Student: The target is the bacterial 16S rRNA (guanine(966)-N(2))-methyltransferase RsmD.

Target sequence: MRVIGGTARGHRLKAPRGMRTRPMADKIREALFSMLDSLGVRPRRVADLYAGSGAIGIEALSRGAEWVDFVERSPAACAVIRENLEHTGFRDRAAVHCTTVTSFLARRGAVDVPYDFIIMDPPYADPQILTMMAAVARWPAASDGAVLVVGHSPRVALPETLDGLERLRDRCHGDSCVAIYRLQRGAASGASAMET

Starting binder: MIKIREDEGQLFLFEKFKLDGKEYMLYGISDPEDDVFFFAIYDIEKKKIVASMWYTPESVRFDNLEGNEKHKQILKDVLEKFKKYHKKQ

The predicted pose of the binder on its target:
Amino acid sequence: MRVIGGTARGHRLKAPRGMRTRPMADKIREALFSMLDSLGVRPRRVADLYAGSGAIGIEALSRGAEWVDFVERSPAACAVIRENLEHTGFRDRAAVHCTTVTSFLARRGAVDVPYDFIIMDPPYADPQILTMMAAVARWPAASDGAVLVVGHSPRVALPETLDGLERLRDRCHGDSCVAIYRLQRGAASGASAMET
Amino acid sequence: MIKIREDEGQLFLFEKFKLDGKEYMLYGISDPEDDVFFFAIYDIEKKKIVASMWYTPESVRFDNLEGNEKHKQILKDVLEKFKKYHKKQ
Repeated sequence: MRVIGGTARGHRLKAPRGMRTRPMADKIREALFSMLDSLGVRPRRVADLYAGSGAIGIEALSRGAEWVDFVERSPAACAVIRENLEHTGFRDRAAVHCTTVTSFLARRGAVDVPYDFIIMDPPYADPQILTMMAAVARWPAASDGAVLVVGHSPRVALPETLDGLERLRDRCHGDSCVAIYRLQRGAASGASAMET
Repeated sequence: MIKIREDEGQLFLFEKFKLDGKEYMLYGISDPEDDVFFFAIYDIEKKKIVASMWYTPESVRFDNLEGNEKHKQILKDVLEKFKKYHKKQ
């Protein structure tokens, strides 16, 4: 796999060995960023959840993203992400968090510069995908108007809407699909409470 | 009625339930090694989360979007069940 566009175009990326996850193929990554261009979406502060090799987050960096936080639970995969960041020259614009996505979301509350772009390509199917989409929709570190990219199998039907997430696009290539959602946090009825 | 599943070292909950004649989904996920949990009540008709909770040992974040005290109590009860499940492990 390789960087498709931007300043690191053509650089080869290592993939973690023995990963059970379905890596997003070069073709579906190319389609993703083409759709983002068409939608006028420019990722700037990125969270790459279930990062794997980091290919999507690194593509965003190559195309001008200011910062990417990579989240990956496997120490071996984290080492691969760090190698790929070093090889592409992006280590100064990224951090690698070797932890579960659940723990990362739970412990990262409101931040000075919230994420405007969130990538989620989890290793599991519906209904666990829906639970994590719900967690992102309620995540204080996500900006209003943030874009959520969900990697999924064509056998998994993702909803058109989920709690302020609205699906803008869904494209498949082979066994890899990507859906693009926009998070809209309109005025909700009822009160929010934070207990400490 | 609450069935906790384990998959890839994480605990999951995905159960339909009824409350006051309406149908809901109860979503849950936890990382038992870090003692963190996320739970949500999803209104199937509205296609909206109506209550959610993030738990860590250091803090609890609770959103009760419709102000329904029954939703809040359900999430608190589910949290206690997950904590008991962890202790049995």

Every structure and outcome here is computed rather than measured.

What happens with the binder swaps p.Tyr27Lys and p.Asp31Pro?

Tutor: Tyr27 rests on target Thr131, and Asp31 hydrogen-bonds to target Thr100 and Ser103. Predicted affinity rises, and this design becomes the baseline. Lys27 only grazes Thr131, while Pro31 sits against target Thr100 and Thr102. Proline may steady its loop, where binder Asp34 gains a salt bridge to target Arg107, but neither swap is isolated.

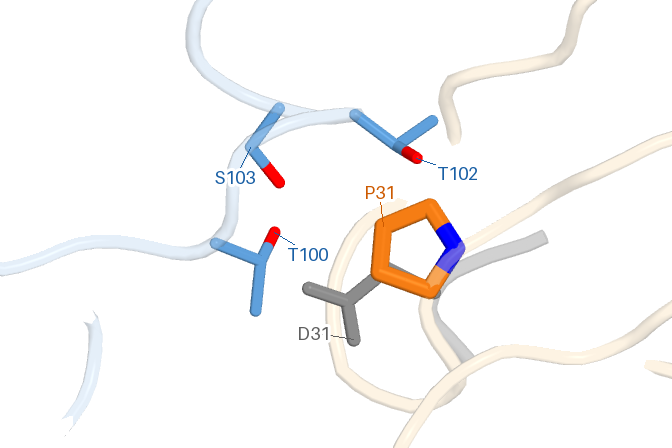
The swap p.Asp31Pro appears with the old side chain in gray, the new one in orange, and target Thr100, Thr102 and Ser103 in blue. The close-ups each come from a single predicted structure, whose polar contacts are dashed; the discussion ignores those that don't recur across predictions.

Student: What about p.Glu8Gly with p.Phe12Lys?

Tutor: Loop residue Glu8 pairs with target Arg20 and touches Pro123 and Tyr124, while Phe12 lies against target Tyr124 and Gln128. The calculation strongly disfavors this design. Neither replacement holds a steady contact, and the binder shifts. Glycine may loosen the loop, or lysine's charge may suit this surface poorly.

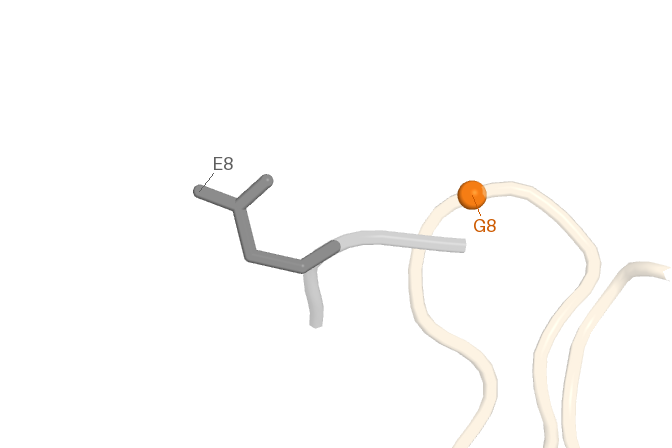
The site of p.Glu8Gly is shown with the old binder overlaid on the new pose.

Student: And p.Pro31Ile with p.Arg61Asn?

Tutor: Pro31 meets target Thr100 and Thr102, and Arg61 skims target Pro140. Predicted affinity falls. Asn61 still skims Pro140, but Ile31 keeps only Thr102, suggesting that proline's compact ring fits this loop better.

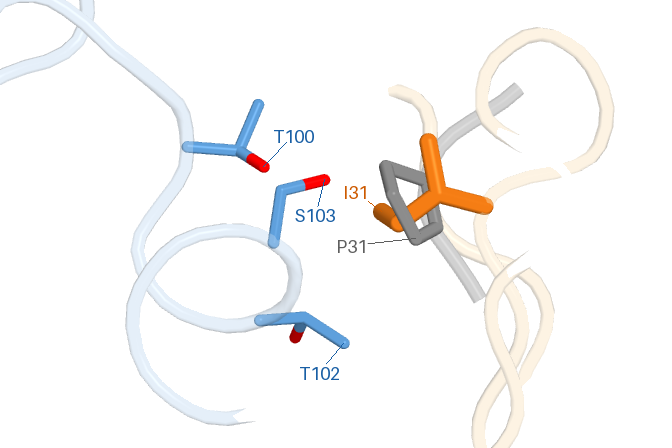
Target Thr100, Thr102 and Ser103 are drawn around p.Pro31Ile.

Student: How do p.Glu8Asp, p.Lys27Tyr and p.Asp63Glu fare?

Tutor: Glu8 contacts target Arg20, Pro123 and Tyr124, Lys27 grazes target Thr131, and Asp63 forms a salt bridge with target Arg138. The set is computed to be favorable and becomes the baseline. Asp8 has no steady contact, Glu63 keeps the bridge, and the restored Tyr27 covers target Thr131 and Ala134. That ring packing may help, though the credit cannot be divided.

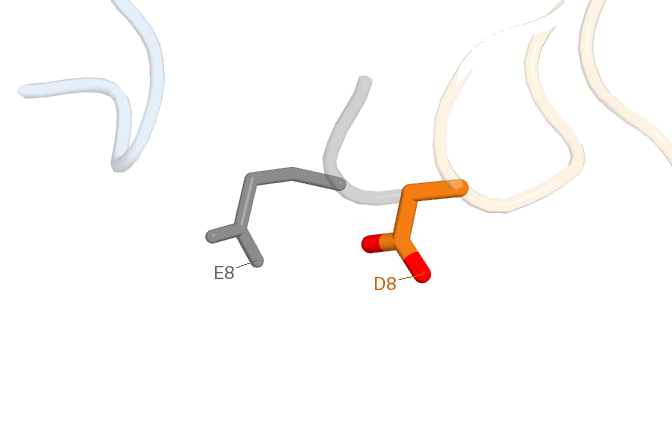
The site of p.Glu8Asp is shown with the old binder laid onto the new pose.

Student: What comes of p.Pro31Tyr and p.Arg61Trp?

Tutor: Pro31 sits against target Thr100 and Thr102, and Arg61 now rests on target Pro140. The pair is predicted to be very harmful. The binder has no reliable placement, so crowding by the large rings is only a guess.

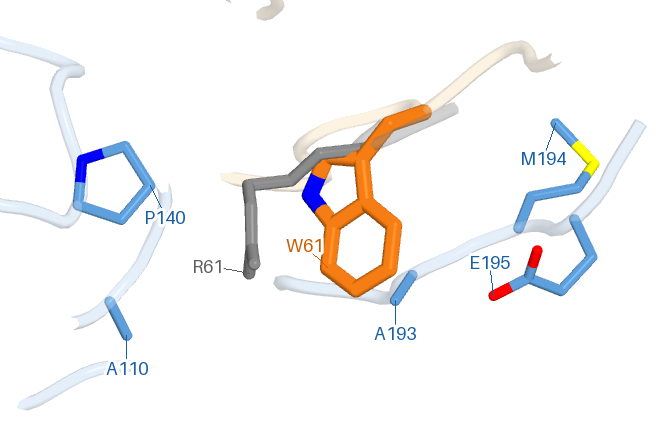
Overlaid on the earlier pose, p.Arg61Trp appears with target Ala110, Pro140 and Met194.

Student: What about p.Ile49Lys and p.Asn64Thr?

Tutor: Ile49, in strand 5, nestles against target Ala134, Arg138 and Asp163, with a backbone hydrogen bond to Asp163. Asn64 brushes target Ser192. Predicted affinity falls sharply. Lys49 forms a salt bridge with Asp163 but loses Ala134 and the backbone bond, while Thr64 makes only faint contacts. Lost packing and repulsion from nearby Arg138 probably outweigh the new bridge.

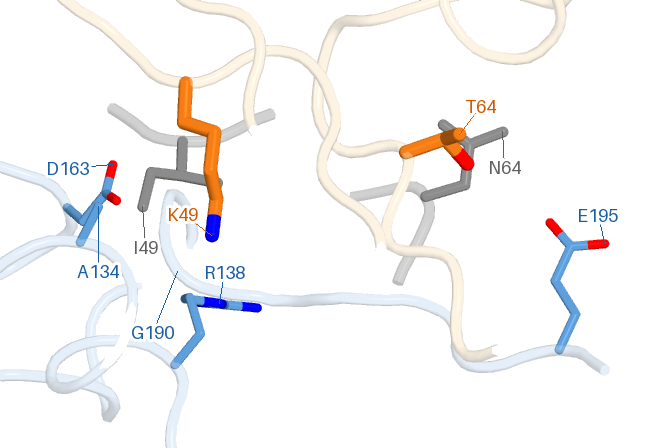
The swaps p.Ile49Lys and p.Asn64Thr appear with target Ala134, Arg138, Asp163 and Glu195.

Student: Suppose the swaps are p.Phe12Ala, p.Glu33Asp and p.Val60Glu?

Tutor: Phe12 touches target Pro127 and Gln128, Glu33 pairs with target Arg73, and Val60 skims target Glu195 and Thr196. Together they are predicted to be harmless, and the baseline stays. Ala12 keeps Gln128, Asp33 loses the bridge, and Glu60 remains peripheral. Neither that ring nor that bridge seems essential.

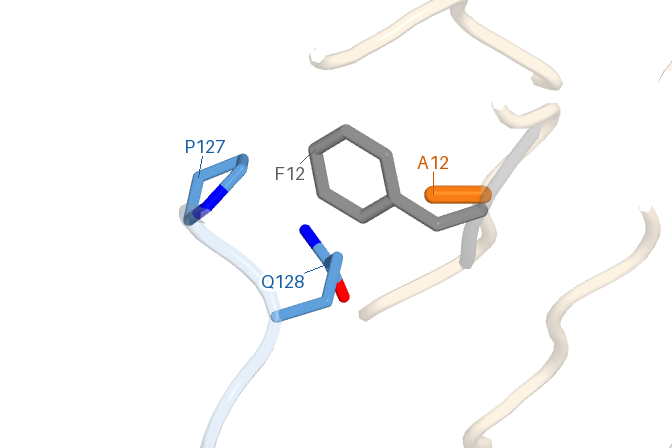
Target Pro127 and Gln128 are shown beside p.Phe12Ala.

Student: And p.Tyr27Val with p.Pro57Tyr?

Tutor: Tyr27, in strand 3, covers target Thr131 and Ala134, while Pro57 just reaches target Arg107. This design is computed to be highly unfavorable. No trustworthy pose emerges, so contacts cannot say whether the smaller side chain or the loss of a loop proline is responsible.

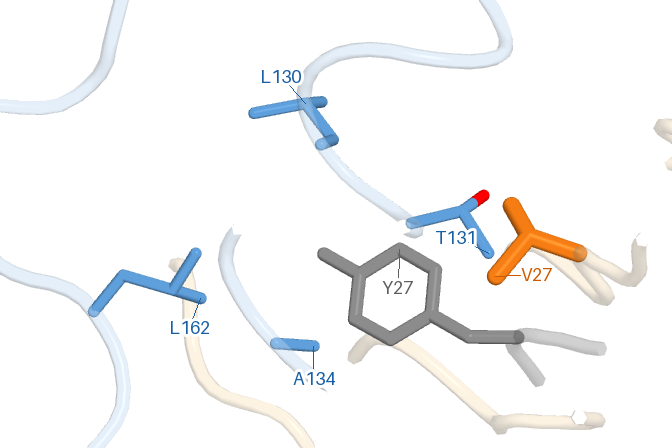
The swap p.Tyr27Val appears among target Leu130, Thr131, Ala134 and Leu162.

Student: What do p.Phe14Ile and p.Ile49Tyr do?

Tutor: Phe14, in strand 2, lies on target Pro127 and Leu130, and Ile49 on target Ala134, Arg138 and Asp163. Predicted affinity falls steeply. Ile14 keeps only Pro127. Tyr49 retains backbone bonding but stops packing against Arg138, and binder Lys47 loses its backbone bond to Asp163. Shape may matter at both sites, beyond simple hydrophobicity.

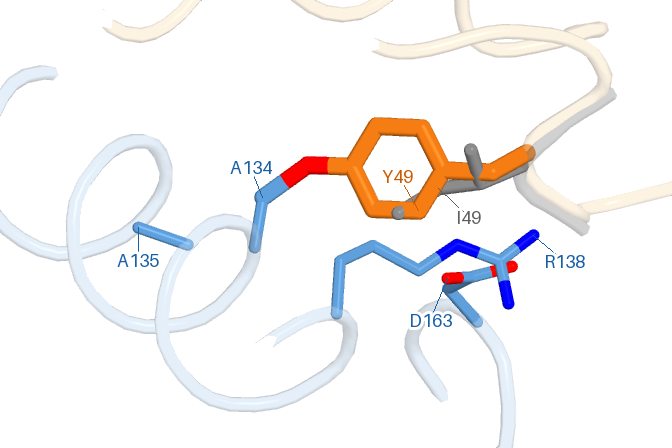
Target Ala134, Ala135, Arg138 and Asp163 frame p.Ile49Tyr.

Student: How about p.Lys48Arg with p.Ile49Thr?

Tutor: Lys48 hardly reaches target Asp163, whereas Ile49 fits against it and target Ala134 and Arg138. The pair is heavily disfavored by the calculation. Arg48 stays marginal, and Thr49 hydrogen-bonds to Asp163 but gives up the packing. A polar bond seems a poor substitute for isoleucine's nonpolar bulk.

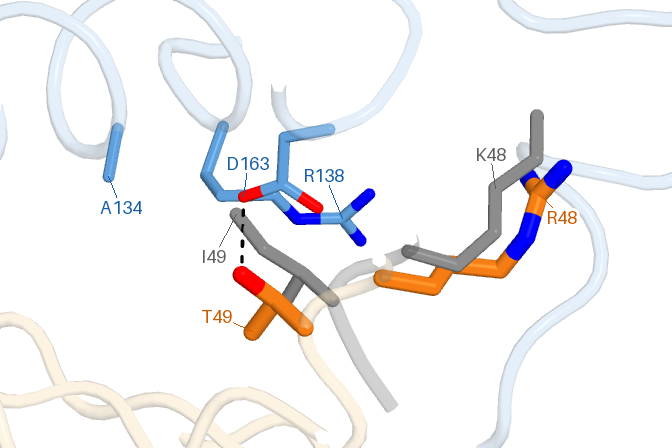
The swaps p.Ile49Thr and p.Lys48Arg are drawn with target Ala134, Arg138 and Asp163.

Student: What follows from p.Phe38Met, p.Tyr55His and p.Phe62Lys?

Tutor: Phe38, in strand 4, presses on Ala134, Ala135 and Arg138 of a target helix. Tyr55 brushes target Ala106, and Phe62 target Ala193 and Met194. The trio is predicted to be very harmful, leaving no dependable pose. Replacing these hydrophobic rings could disturb the interface or the binder's own fold.

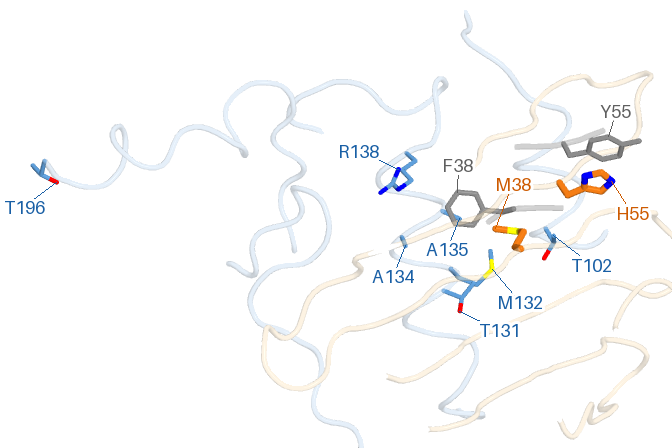
The swaps p.Phe38Met and p.Tyr55His appear with target residues including Thr102, Ala134, Ala135 and Arg138.

Student: And p.Ile49Lys combined with p.Glu63Phe?

Tutor: Both old residues meet target Arg138, Ile49 through packing and Glu63 through a salt bridge. Predicted affinity falls a long way. The binder cannot be placed with confidence, but adding a positive charge near arginine while removing a negative one is a plausible cause.

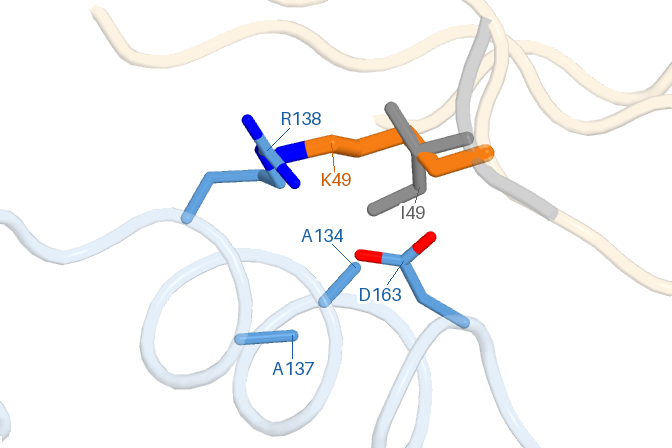
Laid onto the earlier pose, p.Ile49Lys appears with target Ala134, Ala137, Arg138 and Asp163.

Student: What about p.Phe14Ile, p.Phe38Trp and p.Lys47Arg?

Tutor: Phe14 contacts target Pro127 and Leu130, and Phe38 target Ala134, Ala135 and Arg138. Lys47 touches target Thr161 and bonds backbone to backbone with Asp163. The calculation strongly disfavors the combination. Ile14 loses Leu130, Trp38 trades Arg138 for target Thr131, and Arg47 loses the backbone bond. Any of these could contribute.

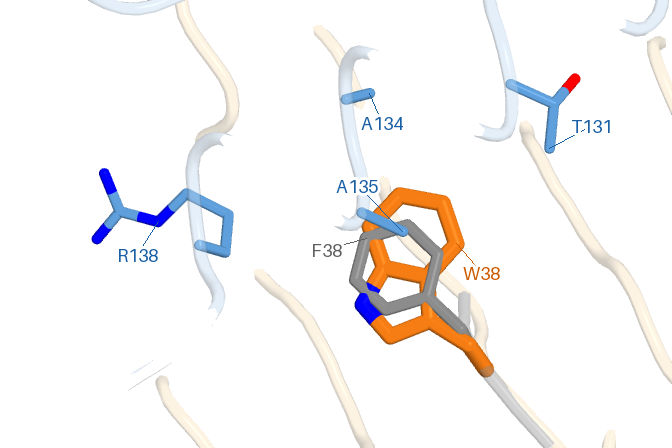
Target Thr131, Ala134, Ala135 and Arg138 surround p.Phe38Trp.

Student: How do p.Pro32Ala, p.Phe62Trp and p.Leu65Ile compare?

Tutor: Pro32 has no steady target contact, Phe62 skims target Ala193 and Met194, and Leu65 skims target Arg138, Gly190 and Ala191. Predicted affinity is about unchanged, so the baseline stays. The replacements remain at the margins, which probably explains the tolerance.

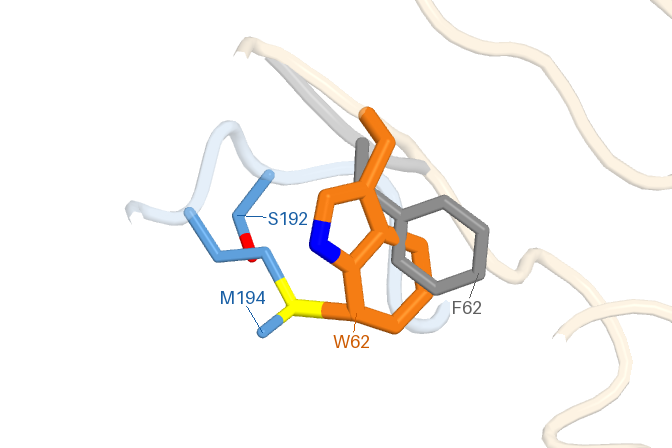
The swap p.Phe62Trp is shown beside target Ser192 and Met194.

Student: What happens with p.Phe14Leu and p.Glu63Lys?

Tutor: Phe14 rests on target Pro127 and Leu130, and Glu63 pairs with target Arg138. This design is computed to be very unfavorable. The binder adopts a different pose, with Leu14 on target Ala157 and Lys63 lacking a steady partner. Charge reversal beside Arg138 may drive the move, as may losing the ring.

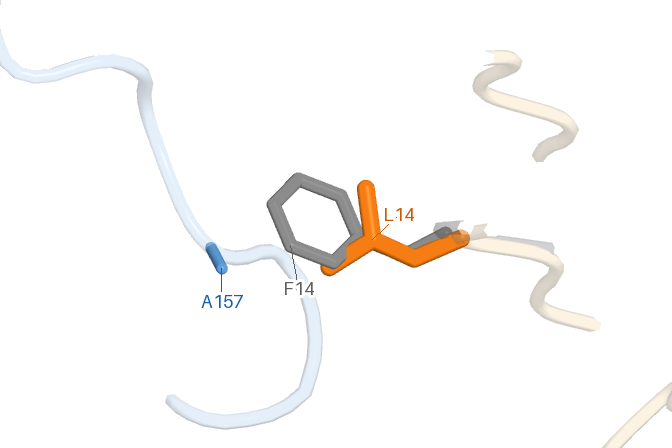
Target Ala157 appears with p.Phe14Leu, the old binder overlaid on the new pose.

Student: And p.Arg61Asn with p.Phe62Leu?

Tutor: In strand 6, Arg61 leans on target Pro140, and Phe62 grazes target Ala193 and Met194. The swaps are predicted to be harmless but are not carried forward. Asn61 just reaches Pro140, and Leu62 has no lasting contact. This tolerance suggests that p.Pro31Ile was the costlier swap when paired with p.Arg61Asn earlier.

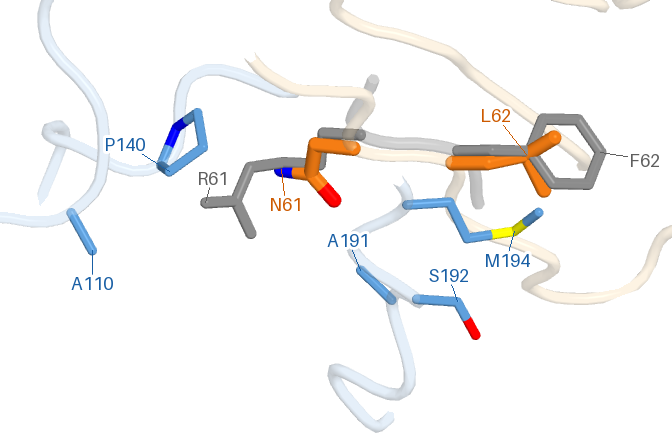
The swaps p.Arg61Asn and p.Phe62Leu appear with target Ala110, Pro140, Ser192 and Met194.

Student: What of p.Lys47Tyr and p.Lys48Gln?

Tutor: Lys47 touches target Thr161 and bonds to the backbone of target Asp163, which Lys48 only brushes. Predicted affinity falls greatly. Tyr47 lies on target Leu130 and Pro159 instead, and Gln48 loses contact. The ring may draw strand 5 away from its backbone pairing.

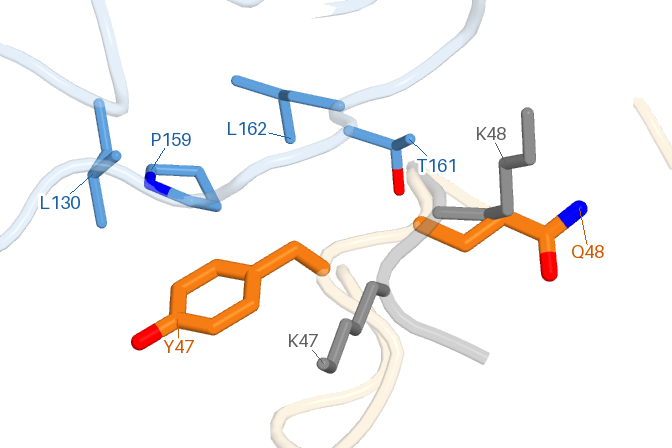
With the old binder laid onto the new pose, p.Lys47Tyr and p.Lys48Gln appear near target Leu130, Pro159, Thr161 and Leu162.

Student: How about p.Gln10Glu and p.Ile29Val?

Tutor: Gln10, in strand 2, hydrogen-bonds to target Gln128, and Ile29, in strand 3, sits on target Thr131 and Met132. The pair is predicted to be helpful and becomes the baseline. Glu10 hydrogen-bonds to target Thr102 and lies against Tyr124, while Val29 keeps both contacts. Binder Asp7 and Asp8 settle against target Tyr124 and Pro123, so a closer fit of that region may explain the gain, with neither swap isolated.

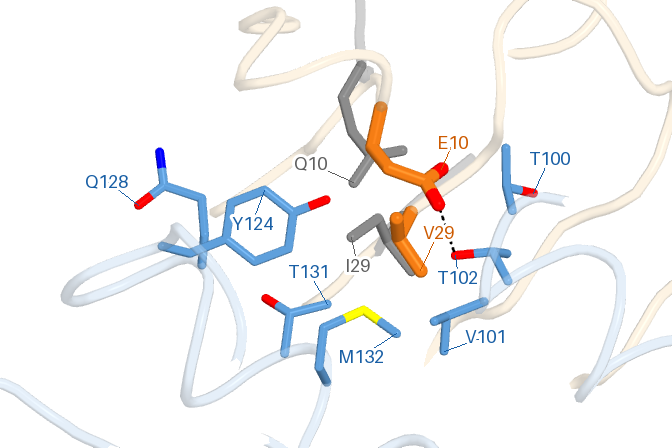
The swaps p.Ile29Val and p.Gln10Glu are drawn with target Thr102, Tyr124, Gln128, Thr131 and Met132.

Student: Which design is best overall?

Tutor: This baseline, whose predicted affinity is far above that of the start. It carries p.Glu8Asp, p.Gln10Glu, p.Ile29Val, p.Asp31Pro and p.Asp63Glu, with Tyr27 restored.

Final binder: MIKIREDDGELFLFEKFKLDGKEYMLYGVSPPEDDVFFFAIYDIEKKKIVASMWYTPESVRFENLEGNEKHKQILKDVLEKFKKYHKKQ

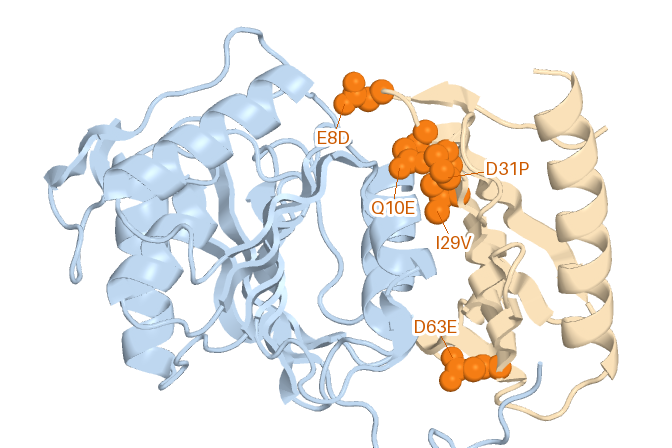
The final complex has the target in pale blue and the binder in pale orange, with side chains that differ from the start as orange spheres.

Student: So what does this target want from a binder?

Tutor: The predictions favor a largely nonpolar sheet against the target's helices, with aromatic rings at binder positions 14, 27 and 38, a branched aliphatic residue at 29, and isoleucine at 49. Binder Val36 and Trp54 also pack there, though no swap tests them. Around this core, the favored binder has Pro31 against target Thr100 and Thr102, Glu10 bonding to target Thr102, and backbone bonds from Lys47 and Ile49 to target Asp163. Acidic residues face the target's arginines: binder Asp8 meets Arg20, Asp34 and Glu58 meet Arg107, and Glu63 meets Arg138.

The calculations argue against lysine, threonine or tyrosine at binder position 49, losing the acid at 63, bulky residues at 31, and replacing Phe14, Phe38 or Lys47. They tolerate some change at peripheral positions such as 32, 33, 60 and 65. Because the swaps come in groups, each single-position preference remains an inference.